# Reading a Helical Groove: A Two-Helix Grip on a DUF721 Domain

The target is a DUF721 domain-containing protein from Chlamydiota; DUF marks a domain of unknown function. The sequence used here may be one domain of it.

Target sequence: MSKPYSRTSRSYDGTEVTSHHINDLLPNVLSKIGKAYEQRSDLILAMWPIIIGPKLSALTQAVSFSSGVLVVKVKNSTLYSLLSQNDKPRLLSQLRQKFPRVEIKTILFRIG

The site is mostly helical. Leu25, Leu26, Val29, Leu30, Ile33, Leu43, Ala46, Met47 and Ile50 of the target give it a greasy surface, while Glu38 and Asp42 add negative charge and Lys32 a positive one.

The binder is a 77-residue minibinder that uses its first and third helices. In the starting model, helix 1 places Arg12 in a salt bridge with target Asp42 and runs Ile16, Leu19 and Leu23 along the nonpolar surface. Helix 3 contributes Phe59, Leu63, Asp66 and Tyr67.

Starting binder: HPLSLEERRRERRLFIRALRRLLLLFQEAGESGSEEAMREAERFAEREAAKLLPERARFLRQLSADYREAFDEARRQ

Structure prediction before any mutation:
């Protein structure tokens, strides 16, 4: 017997653990790590590709986090417009979920 | 003397790239609950830590250990 899934689905296990424990592992771990501001900045920059997703991560680059502001360079102007006008609130919310103890004021998008 | 500004910037960029991939591996492990995915993340963290200066190496190893602890706890509940 080749290796089957250890379970068919986490939700299927009858626990209905939708977003309580498993989906929150990173926020809890990250809140305990990176005591120095510089290391927290580094973690936030590293998190950007996860937030934006694999398709768009090649077209953007998180370049700095300072004073609550994450600066992201975007390679094309169409994507810049979409991110700035349509996606900023959602992206900011997702970022804050990953770093609940860090004040993240906004994301500034720049073409470059 | 100590590292030049350019060397410090390059070292930080390499560290952030390692963090990025490690966080993705953690996410895959946490969403799947897969022991194999968690072990892959741990192997990656150790490989990258071996290439880093001691403070950053310690940070990666601690991050990996803390995530493993949370991962094991979540699977038991």
């Amino acid at each position: 017997m080749s290796k089957p899934y250890s379970r068919t689905s986490r939700s299927y296990d009858g626990t209905e653990v939708t977003s309580h424990h498993i989906n929150d592992l990173l926020p809890n771990v990250l809140s305990k790590i990176g005591k120095a501001y510089e290391q927290r900045s580094d973690l936030i920059l590293a998190m950007w590709p996860i937030i934006i997703g694999p398709k768009l991560s090649a077209l953007t680059q998180a370049v700095s986090f300072s004073s609550g502001v994450l600066v992201v360079k975007v390679k094309n102007s169409t994507l810049y417009s979409l991110l700035s006008q349509n996606d900023k609130p959602r992206l900011l919310s997702q970022l804050r979920q990953k770093f609940p103890r860090v004040e993240i004021k906004t994301i500034l998008f720049r073409i470059g | 003397h100590p590292l030049s500004l350019e060397e410090r910037r390059r070292e930080r960029r390499l560290f952030i790239r390692a963090l990025r991939r490690l966080l993705l591996l953690f996410q895959e492990a946490g969403e799947s609950g897969s022991e194999e995915a968690m072990r892959e993340a741990e192997r990656f963290a150790e490989r990258e830590a071996a290439k880093l200066l001691p403070e950053r190496a310690r940070f990666l190893r601690q991050l990996s250990a803390d995530y493993r602890e949370a991962f094991d706890e979540a699977r038991r509940q």

Every structure and every effect on binding described here is a model's reasonable estimate, not a laboratory result. Each step tests substitutions on the baseline, the best design so far.

## 1. Glu55→Ala + Asp66→Glu

Both residues lie on binder helix 3. Glu55 only grazes target Gln39, and Asp66 rests against Ile33. Should Glu55→Ala + Asp66→Glu be made, recognition of the target is predicted to continue essentially unaltered, so the baseline stays. Ala55 touches nothing steadily. Glu66 keeps Ile33 and forms a salt bridge with Lys32, probably because its longer acidic chain reaches the lysine. Elsewhere, Leu23 loses Ile50, which may offset the gain.

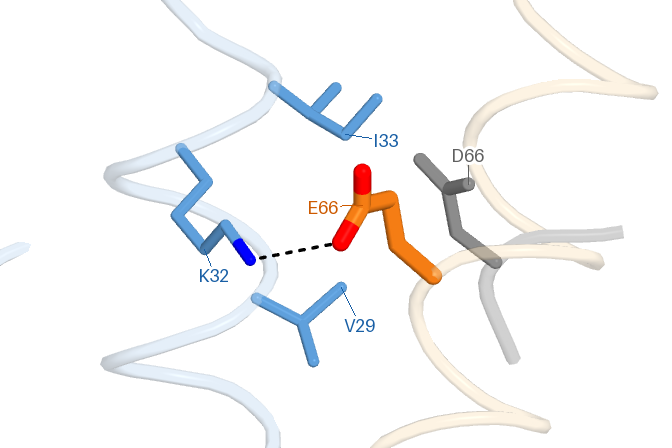
Asp66→Glu near target Val29, Lys32 and Ile33, with the old side chain in gray, the new one in orange and the target in blue. The close-ups each come from a single predicted structure, whose polar contacts are dashed; a bond that most other predictions lack is treated as absent in the text.

## 2. Arg12→Glu + Phe15→Tyr

On helix 1, Arg12 forms a salt bridge with target Asp42, and Phe15 packs against the same aspartate. With Arg12→Glu + Phe15→Tyr in place, the target is predicted to be engaged far worse than by the baseline, which is retained. Tyr15 stays on Asp42 and adds a hydrogen bond to it, but Glu12 has no steady contact and the binder shifts on the site. The likely reason is charge: an acid at position 12 faces an acidic partner.

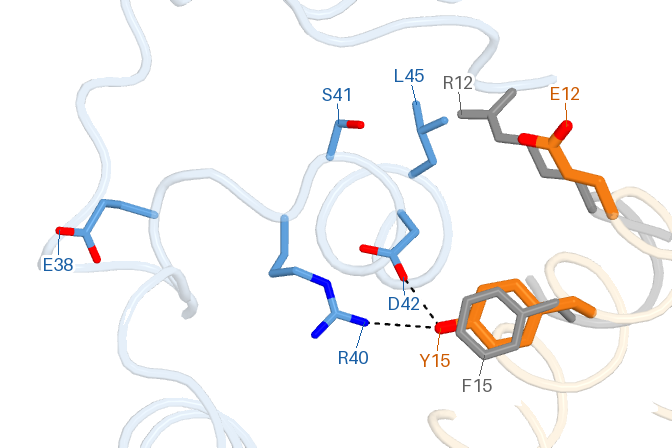
Arg12→Glu and Phe15→Tyr beside target Glu38, Asp42 and Leu45.

## 3. Glu31→Arg + Leu63→Phe

Glu31, late in helix 1, has no steady target contact; Leu63, on helix 3, packs on Ile33. It is Glu31→Arg + Leu63→Phe that is being evaluated, and the resulting binder is predicted to be tighter than the baseline; both substitutions are carried forward. Phe63 now covers Val29, Leu30, Ile33 and Leu43, while Arg31 makes only slight contact with Ile22 and Asn23. Nearby, Gln27 gains Leu26 and Arg56 a salt bridge with Asp42. A larger aromatic ring plausibly suits this nonpolar pocket, though the pair was tested together.

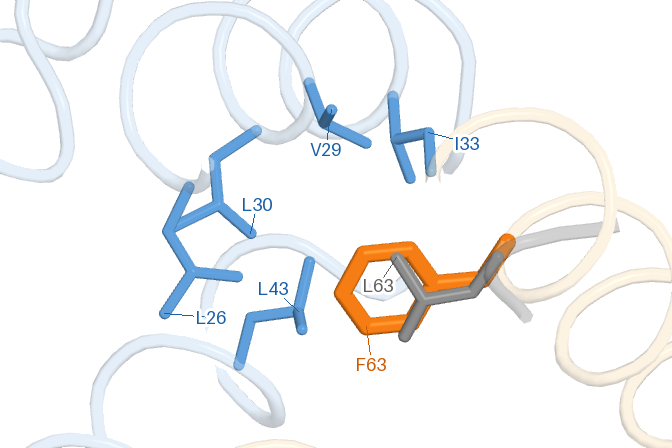
Leu63→Phe among target Val29, Leu30, Ile33 and Leu43.

## 4. Arg56→Asn + Phe71→Met

Both positions are on helix 3. Arg56 holds the new salt bridge with target Asp42, and Phe71 lightly touches Leu25. Introducing Arg56→Asn + Phe71→Met into the binder is predicted to lower its affinity for the target by a large margin, and the baseline stands. The model settles on no reliable placement, so no new contacts can be read. Asparagine lacks the positive charge that answers Asp42, which may contribute.

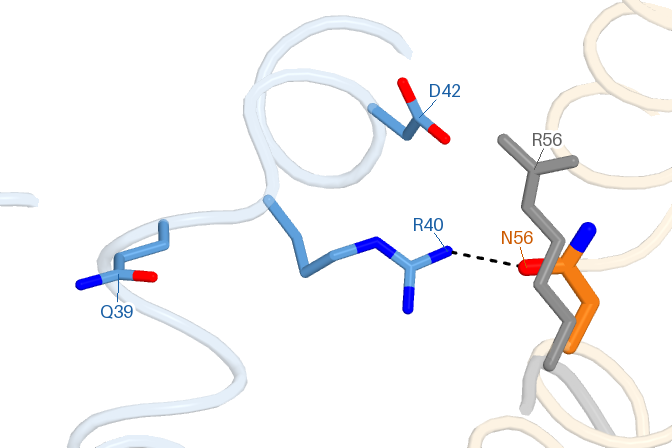
Arg56→Asn near target Gln39, Arg40 and Asp42.

## 5. Phe26→Arg + Arg31→Leu

Toward the end of helix 1, Phe26 packs on target Leu26, and Arg31 makes slight contact with Ile22 and Asn23. Entry Phe26→Arg + Arg31→Leu — predicted effect: unfavorable for binding. The baseline is kept. Arg26 finds no steady partner, Leu31 only brushes Asn23, and Gln27 also loses Leu26. Exchanging an aromatic ring for a charged chain beside a leucine is the probable cost.

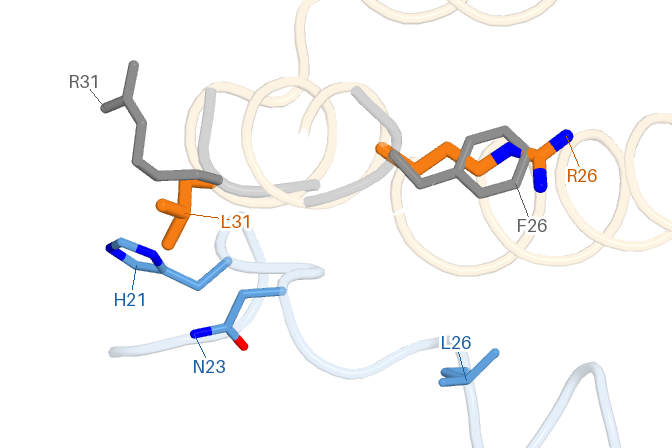
Phe26→Arg and Arg31→Leu near target His21, Asn23 and Leu26.

## 6. Glu55→Tyr + Ala74→Met

On helix 3, Glu55 sits close to target Glu38, a pairing of like charges, and Ala74 packs on Leu25. Should Glu55→Tyr + Ala74→Met be made, recognition of the target is expected to remain about as it was; the baseline is unchanged. Tyr55 lightly meets Glu38 and Gln39, and Met74 stays on Leu25. Arg56 adds a salt bridge with Glu38 while Phe15 loses Gln39. Removing the like charge seems to bring little net benefit.

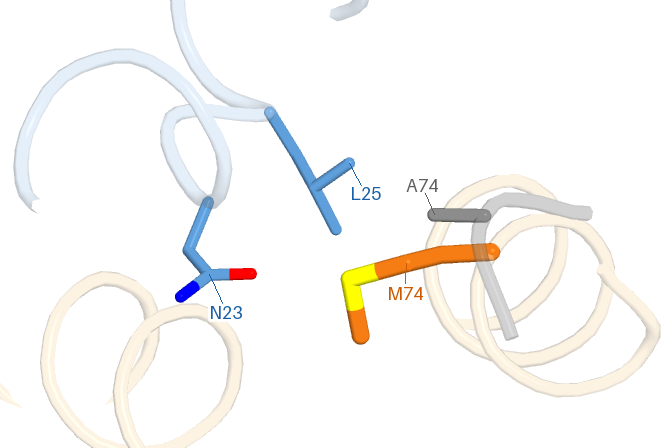
Ala74→Met beside target Asn23 and Leu25.

## 7. Glu55→Leu + Arg56→Leu

These helix 3 neighbors face the acidic part of the target: Glu55 lies near Glu38, and Arg56 is salt-bridged to Asp42. With Glu55→Leu + Arg56→Leu in place, the target is predicted to be engaged far worse than by the baseline, which remains. The complex has no dependable modelled arrangement. Losing the arginine's positive charge is a plausible contributor, but the two changes are not separated.

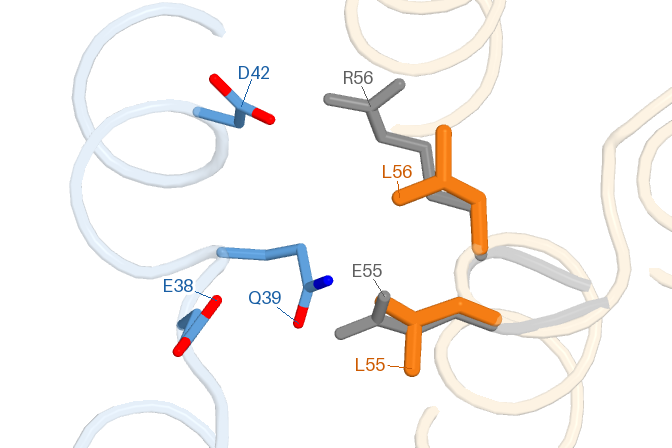
Glu55→Leu and Arg56→Leu, laid onto the earlier design's pose, near target Glu38, Gln39 and Asp42.

## 8. Arg12→Leu + Asp66→Ser

Arg12, on helix 1, both packs on target Asp42 and pairs with its charge; Asp66, on helix 3, rests on Ile33. It is Arg12→Leu + Asp66→Ser that is being evaluated, and the resulting binder is predicted to be a much looser one than the baseline, which is not replaced. The model again offers no trustworthy pose. Leucine cannot supply the charge that Arg12 offers Asp42, a likely part of the loss.

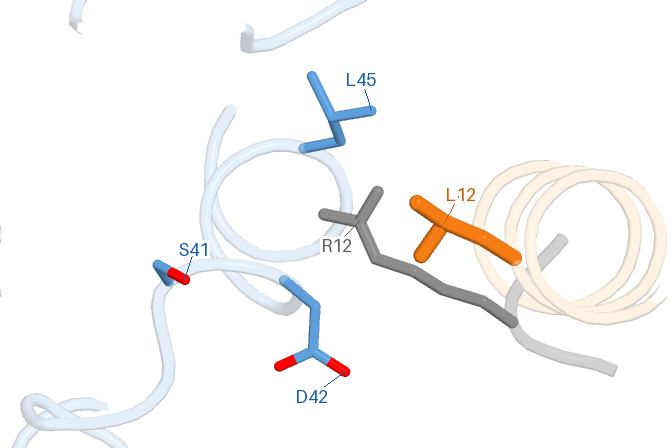
Arg12→Leu near target Ser41, Asp42 and Leu45.

## 9. Leu19→Lys + Asp66→Ile

Leu19, midway along helix 1, packs on target Asp42, Leu43 and Ala46; Asp66, on helix 3, packs on Ile33. Introducing Leu19→Lys + Asp66→Ile into the binder is predicted to lower its affinity for the target greatly, so the baseline holds. Lys19 gains a salt bridge with Asp42 but leaves Leu43 and Ala46. Ile66 spreads over Val29, Ile33 and Leu43, and the binder adopts a different pose. A charged chain probably fits poorly where leucine met nonpolar residues.

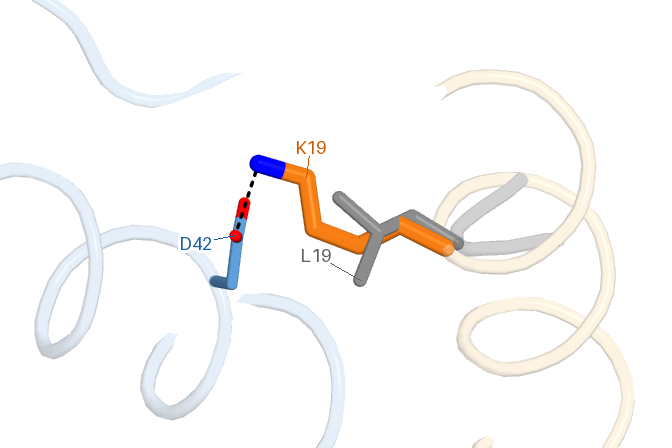
Leu19→Lys near target Asp42, with the old binder laid onto the new pose.

## 10. Phe63→Asp + Phe71→Thr

On helix 3, Phe63 fills the pocket of target Val29, Leu30, Ile33 and Leu43, and Phe71 lightly touches Leu25. Entry Phe63→Asp + Phe71→Thr — predicted effect: strongly unfavorable for binding. The baseline persists. No convincing pose emerges. A small, charged aspartate is a poor chemical match for a nonpolar pocket, which probably accounts for much of the damage.

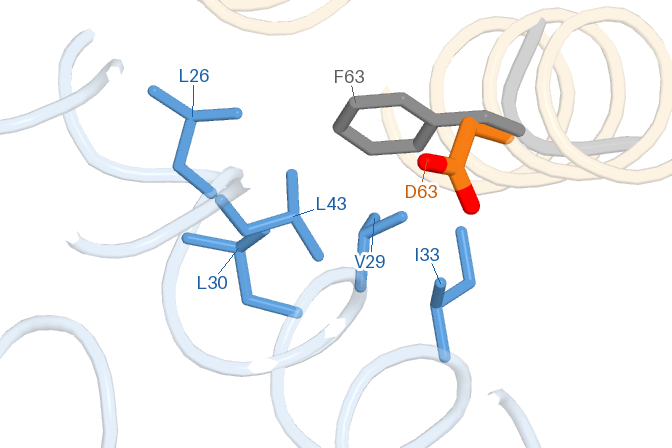
Phe63→Asp, laid onto the earlier design's pose, among target Val29, Leu30, Ile33 and Leu43.

## 11. Phe63→Leu + Asp66→Gln

The same Phe63 is substituted again, this time with Asp66, one helical turn or so along, which packs on target Ile33. Should Phe63→Leu + Asp66→Gln be made, recognition of the target is predicted to continue nearly unaltered, and the baseline stays. Leu63 and Gln66 both keep Ile33, and Gln62 joins them. Yet Arg12 no longer packs on Asp42, Phe15 loses Gln39 and Arg56 loses its salt bridge. The contacts alone do not explain why so little changes.

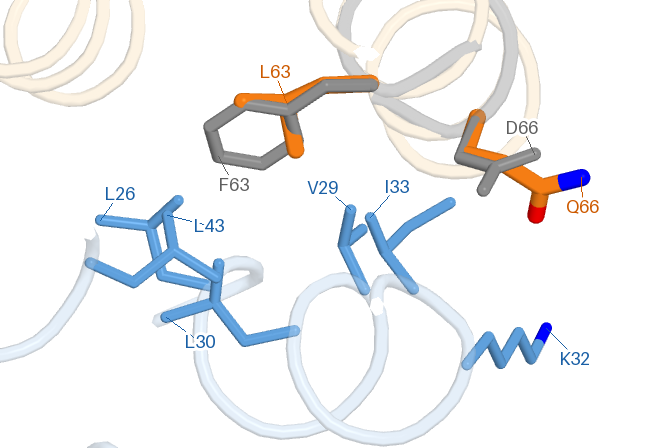
Phe63→Leu and Asp66→Gln around target Val29, Lys32, Ile33 and Leu43.

## 12. Leu24→Phe + Phe63→Met

Leu24, on helix 1, packs on target Ile50, while Phe63 occupies its helix 3 pocket. With Leu24→Phe + Phe63→Met in place, the target is predicted to be engaged far worse than by the baseline, which is kept. The modelled complex is too uncertain to yield contacts. Both new side chains are nonpolar, so polarity is no explanation; a change of size or shape may matter at either position.

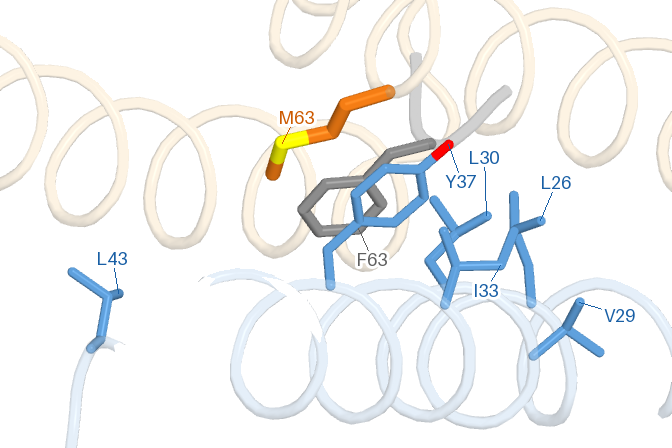
Phe63→Met among target Val29, Leu30, Ile33 and Leu43.

## 13. Ile16→Leu + Phe71→Lys

Ile16, on helix 1, packs on target Asp42, Leu45 and Ala46; Phe71, on helix 3, lightly touches Leu25. It is Ile16→Leu + Phe71→Lys that is being evaluated, and the resulting binder is predicted to be looser than the baseline, which stands. Leu16 retains only Asp42, although Lys71 packs on Leu25. Arg12, Phe15 and Gln27 each lose a packing contact as well. The reshaped side chain at position 16 may fit Leu45 and Ala46 less well.

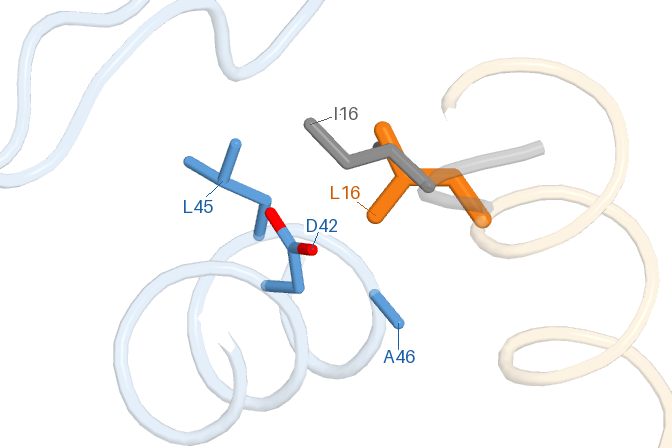
Ile16→Leu near target Asp42, Leu45 and Ala46.

## 14. Phe63→Val + Ala70→Phe

On helix 3, Phe63 fills its four-residue pocket and Ala70 lightly touches target Leu25 and Val29. Introducing Phe63→Val + Ala70→Phe into the binder is predicted to lower its affinity for the target sharply; the baseline is unchanged. Val63 keeps only Ile33. Phe70 packs on Leu25, Asn28, Val29 and Lys32, and Arg56 pairs with Glu38, but these gains do not rescue the design. Valine is probably too small to fill the space left by phenylalanine.

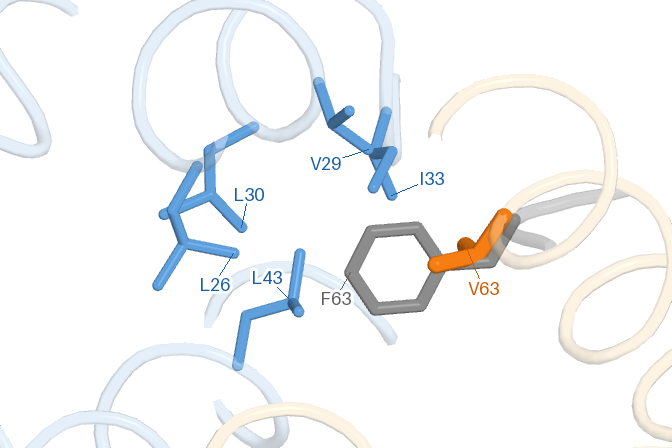
Phe63→Val among target Val29, Leu30, Ile33 and Leu43.

## 15. Leu24→Glu + Ser32→Ala

Leu24 packs on target Ile50 from helix 1; Ser32, at the far end of that helix, has no steady target contact. Entry Leu24→Glu + Ser32→Ala — predicted effect: roughly neutral for binding. The baseline remains. Glu24 still packs on Ile50, and Ala32 stays without a contact. The carbon portion of glutamate's side chain may be enough to preserve the packing.

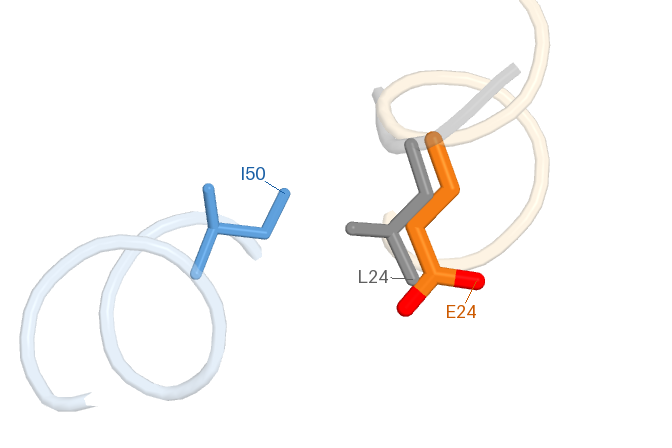
Leu24→Glu against target Ile50.

## 16. Leu19→Phe + Phe26→Asn

On helix 1, Leu19 packs on target Asp42, Leu43 and Ala46, and Phe26 packs on Leu26. Should Leu19→Phe + Phe26→Asn be made, recognition of the target is predicted to deteriorate severely, and the baseline is retained. Phe19 keeps Leu43 and Ala46 but loses Asp42; Asn26 has no steady contact. Gln27 loses Leu26, and Phe63 loses Leu43 even as Phe15 gains it. Small, polar asparagine is a likely weak point beside Leu26.

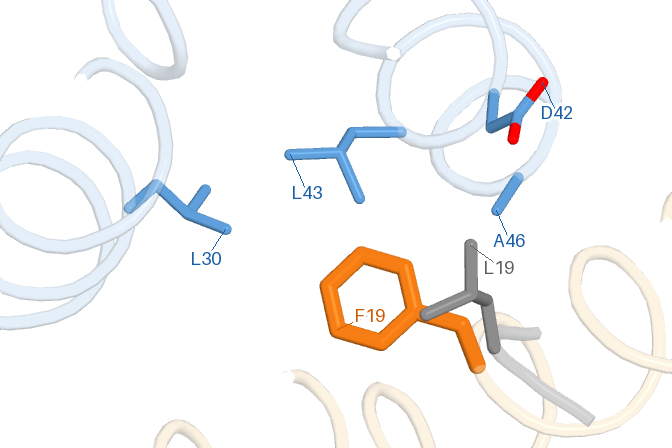
Leu19→Phe near target Leu30, Asp42, Leu43 and Ala46.

## 17. Phe15→Tyr + Gln62→Glu

Phe15, on helix 1, packs on target Gln39 and Asp42; Gln62, on helix 3, has no steady contact. With Phe15→Tyr + Gln62→Glu in place, the target is predicted to be engaged better than by the baseline, and both substitutions are carried forward. Tyr15 keeps Asp42 but not Gln39, and Glu62 remains without a contact. Arg56 exchanges Asp42 for Glu38. Tyrosine's polar hydroxyl may suit the acidic neighborhood, but the contacts do not clearly explain the gain.

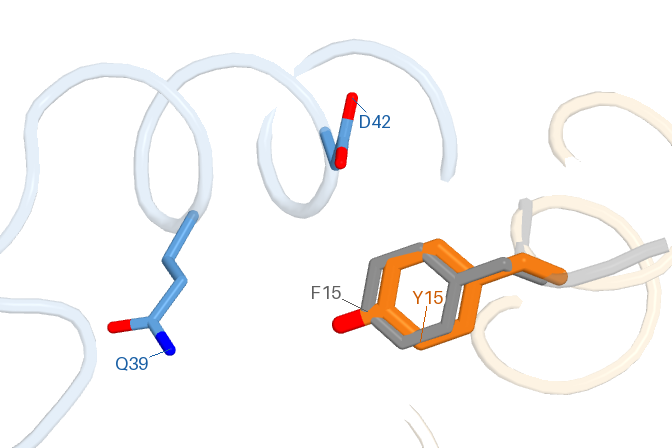
Phe15→Tyr beside target Gln39 and Asp42.

## 18. Ser64→Ile + Asp66→Glu

Both positions are on helix 3. Ser64 has no steady target contact, and Asp66 packs on target Ile33. It is Ser64→Ile + Asp66→Glu that is being evaluated, and the resulting binder is predicted to be tighter than the baseline; both substitutions are adopted. Ile64 still touches nothing steadily, Glu66 stays on Ile33, and Phe59 adds Gly34. These small changes leave the cause open.

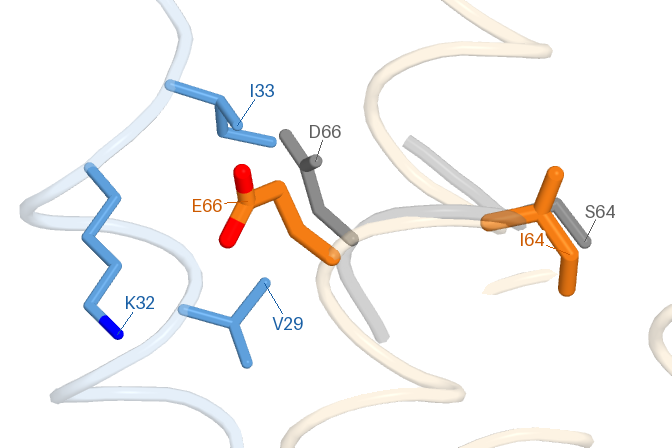
Ser64→Ile and Asp66→Glu near target Val29, Lys32 and Ile33.

## The resulting design

The design from the last step is the overall best, predicted to bind far better than the start. It combines Phe15→Tyr, Glu31→Arg, Gln62→Glu, Leu63→Phe, Ser64→Ile and Asp66→Glu.

Final binder: HPLSLEERRRERRLYIRALRRLLLLFQEAGRSGSEEAMREAERFAEREAAKLLPERARFLREFIAEYREAFDEARRQ

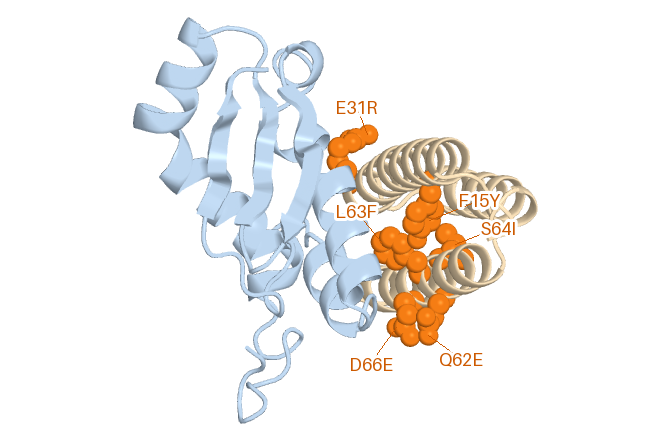
The whole final complex, with the target in pale blue, the binder in pale orange and the side chains that differ from the start as orange spheres.

## What this target wants from a binder

The predictions favor two helices that cover the nonpolar surface and meet its acidic edge with positive charge. On helix 1, position 12 favors arginine opposite target Asp42; glutamate and leucine there both appear in much weaker pairs. Position 15 accepts an aromatic residue, with tyrosine part of an improved pair. Positions 16 and 19 favor the original isoleucine and leucine, and position 26 favors phenylalanine against Leu26, where arginine and asparagine both lose contact. Position 24 is more forgiving: glutamate is tolerated.

On helix 3, position 63 favors a large nonpolar side chain facing Val29, Leu30, Ile33 and Leu43. Phenylalanine is in the best design, and leucine holds level when paired with glutamine at 66. Aspartate, valine and methionine all accompany large losses. Position 66 tolerates glutamate or glutamine against Ile33. Arg56 looks worth keeping near Asp42 and Glu38, though its salt bridge comes and goes. Phe59 and Tyr67 pack well in the final model but were never varied.

What to avoid is charge or small polar groups inside the nonpolar contacts, and acid facing Asp42. New contacts alone are also a poor guide, since Lys19 and Phe70 gain them in designs predicted to be far weaker. Because substitutions were made in pairs, these preferences remain inferences about each position, not isolated effects.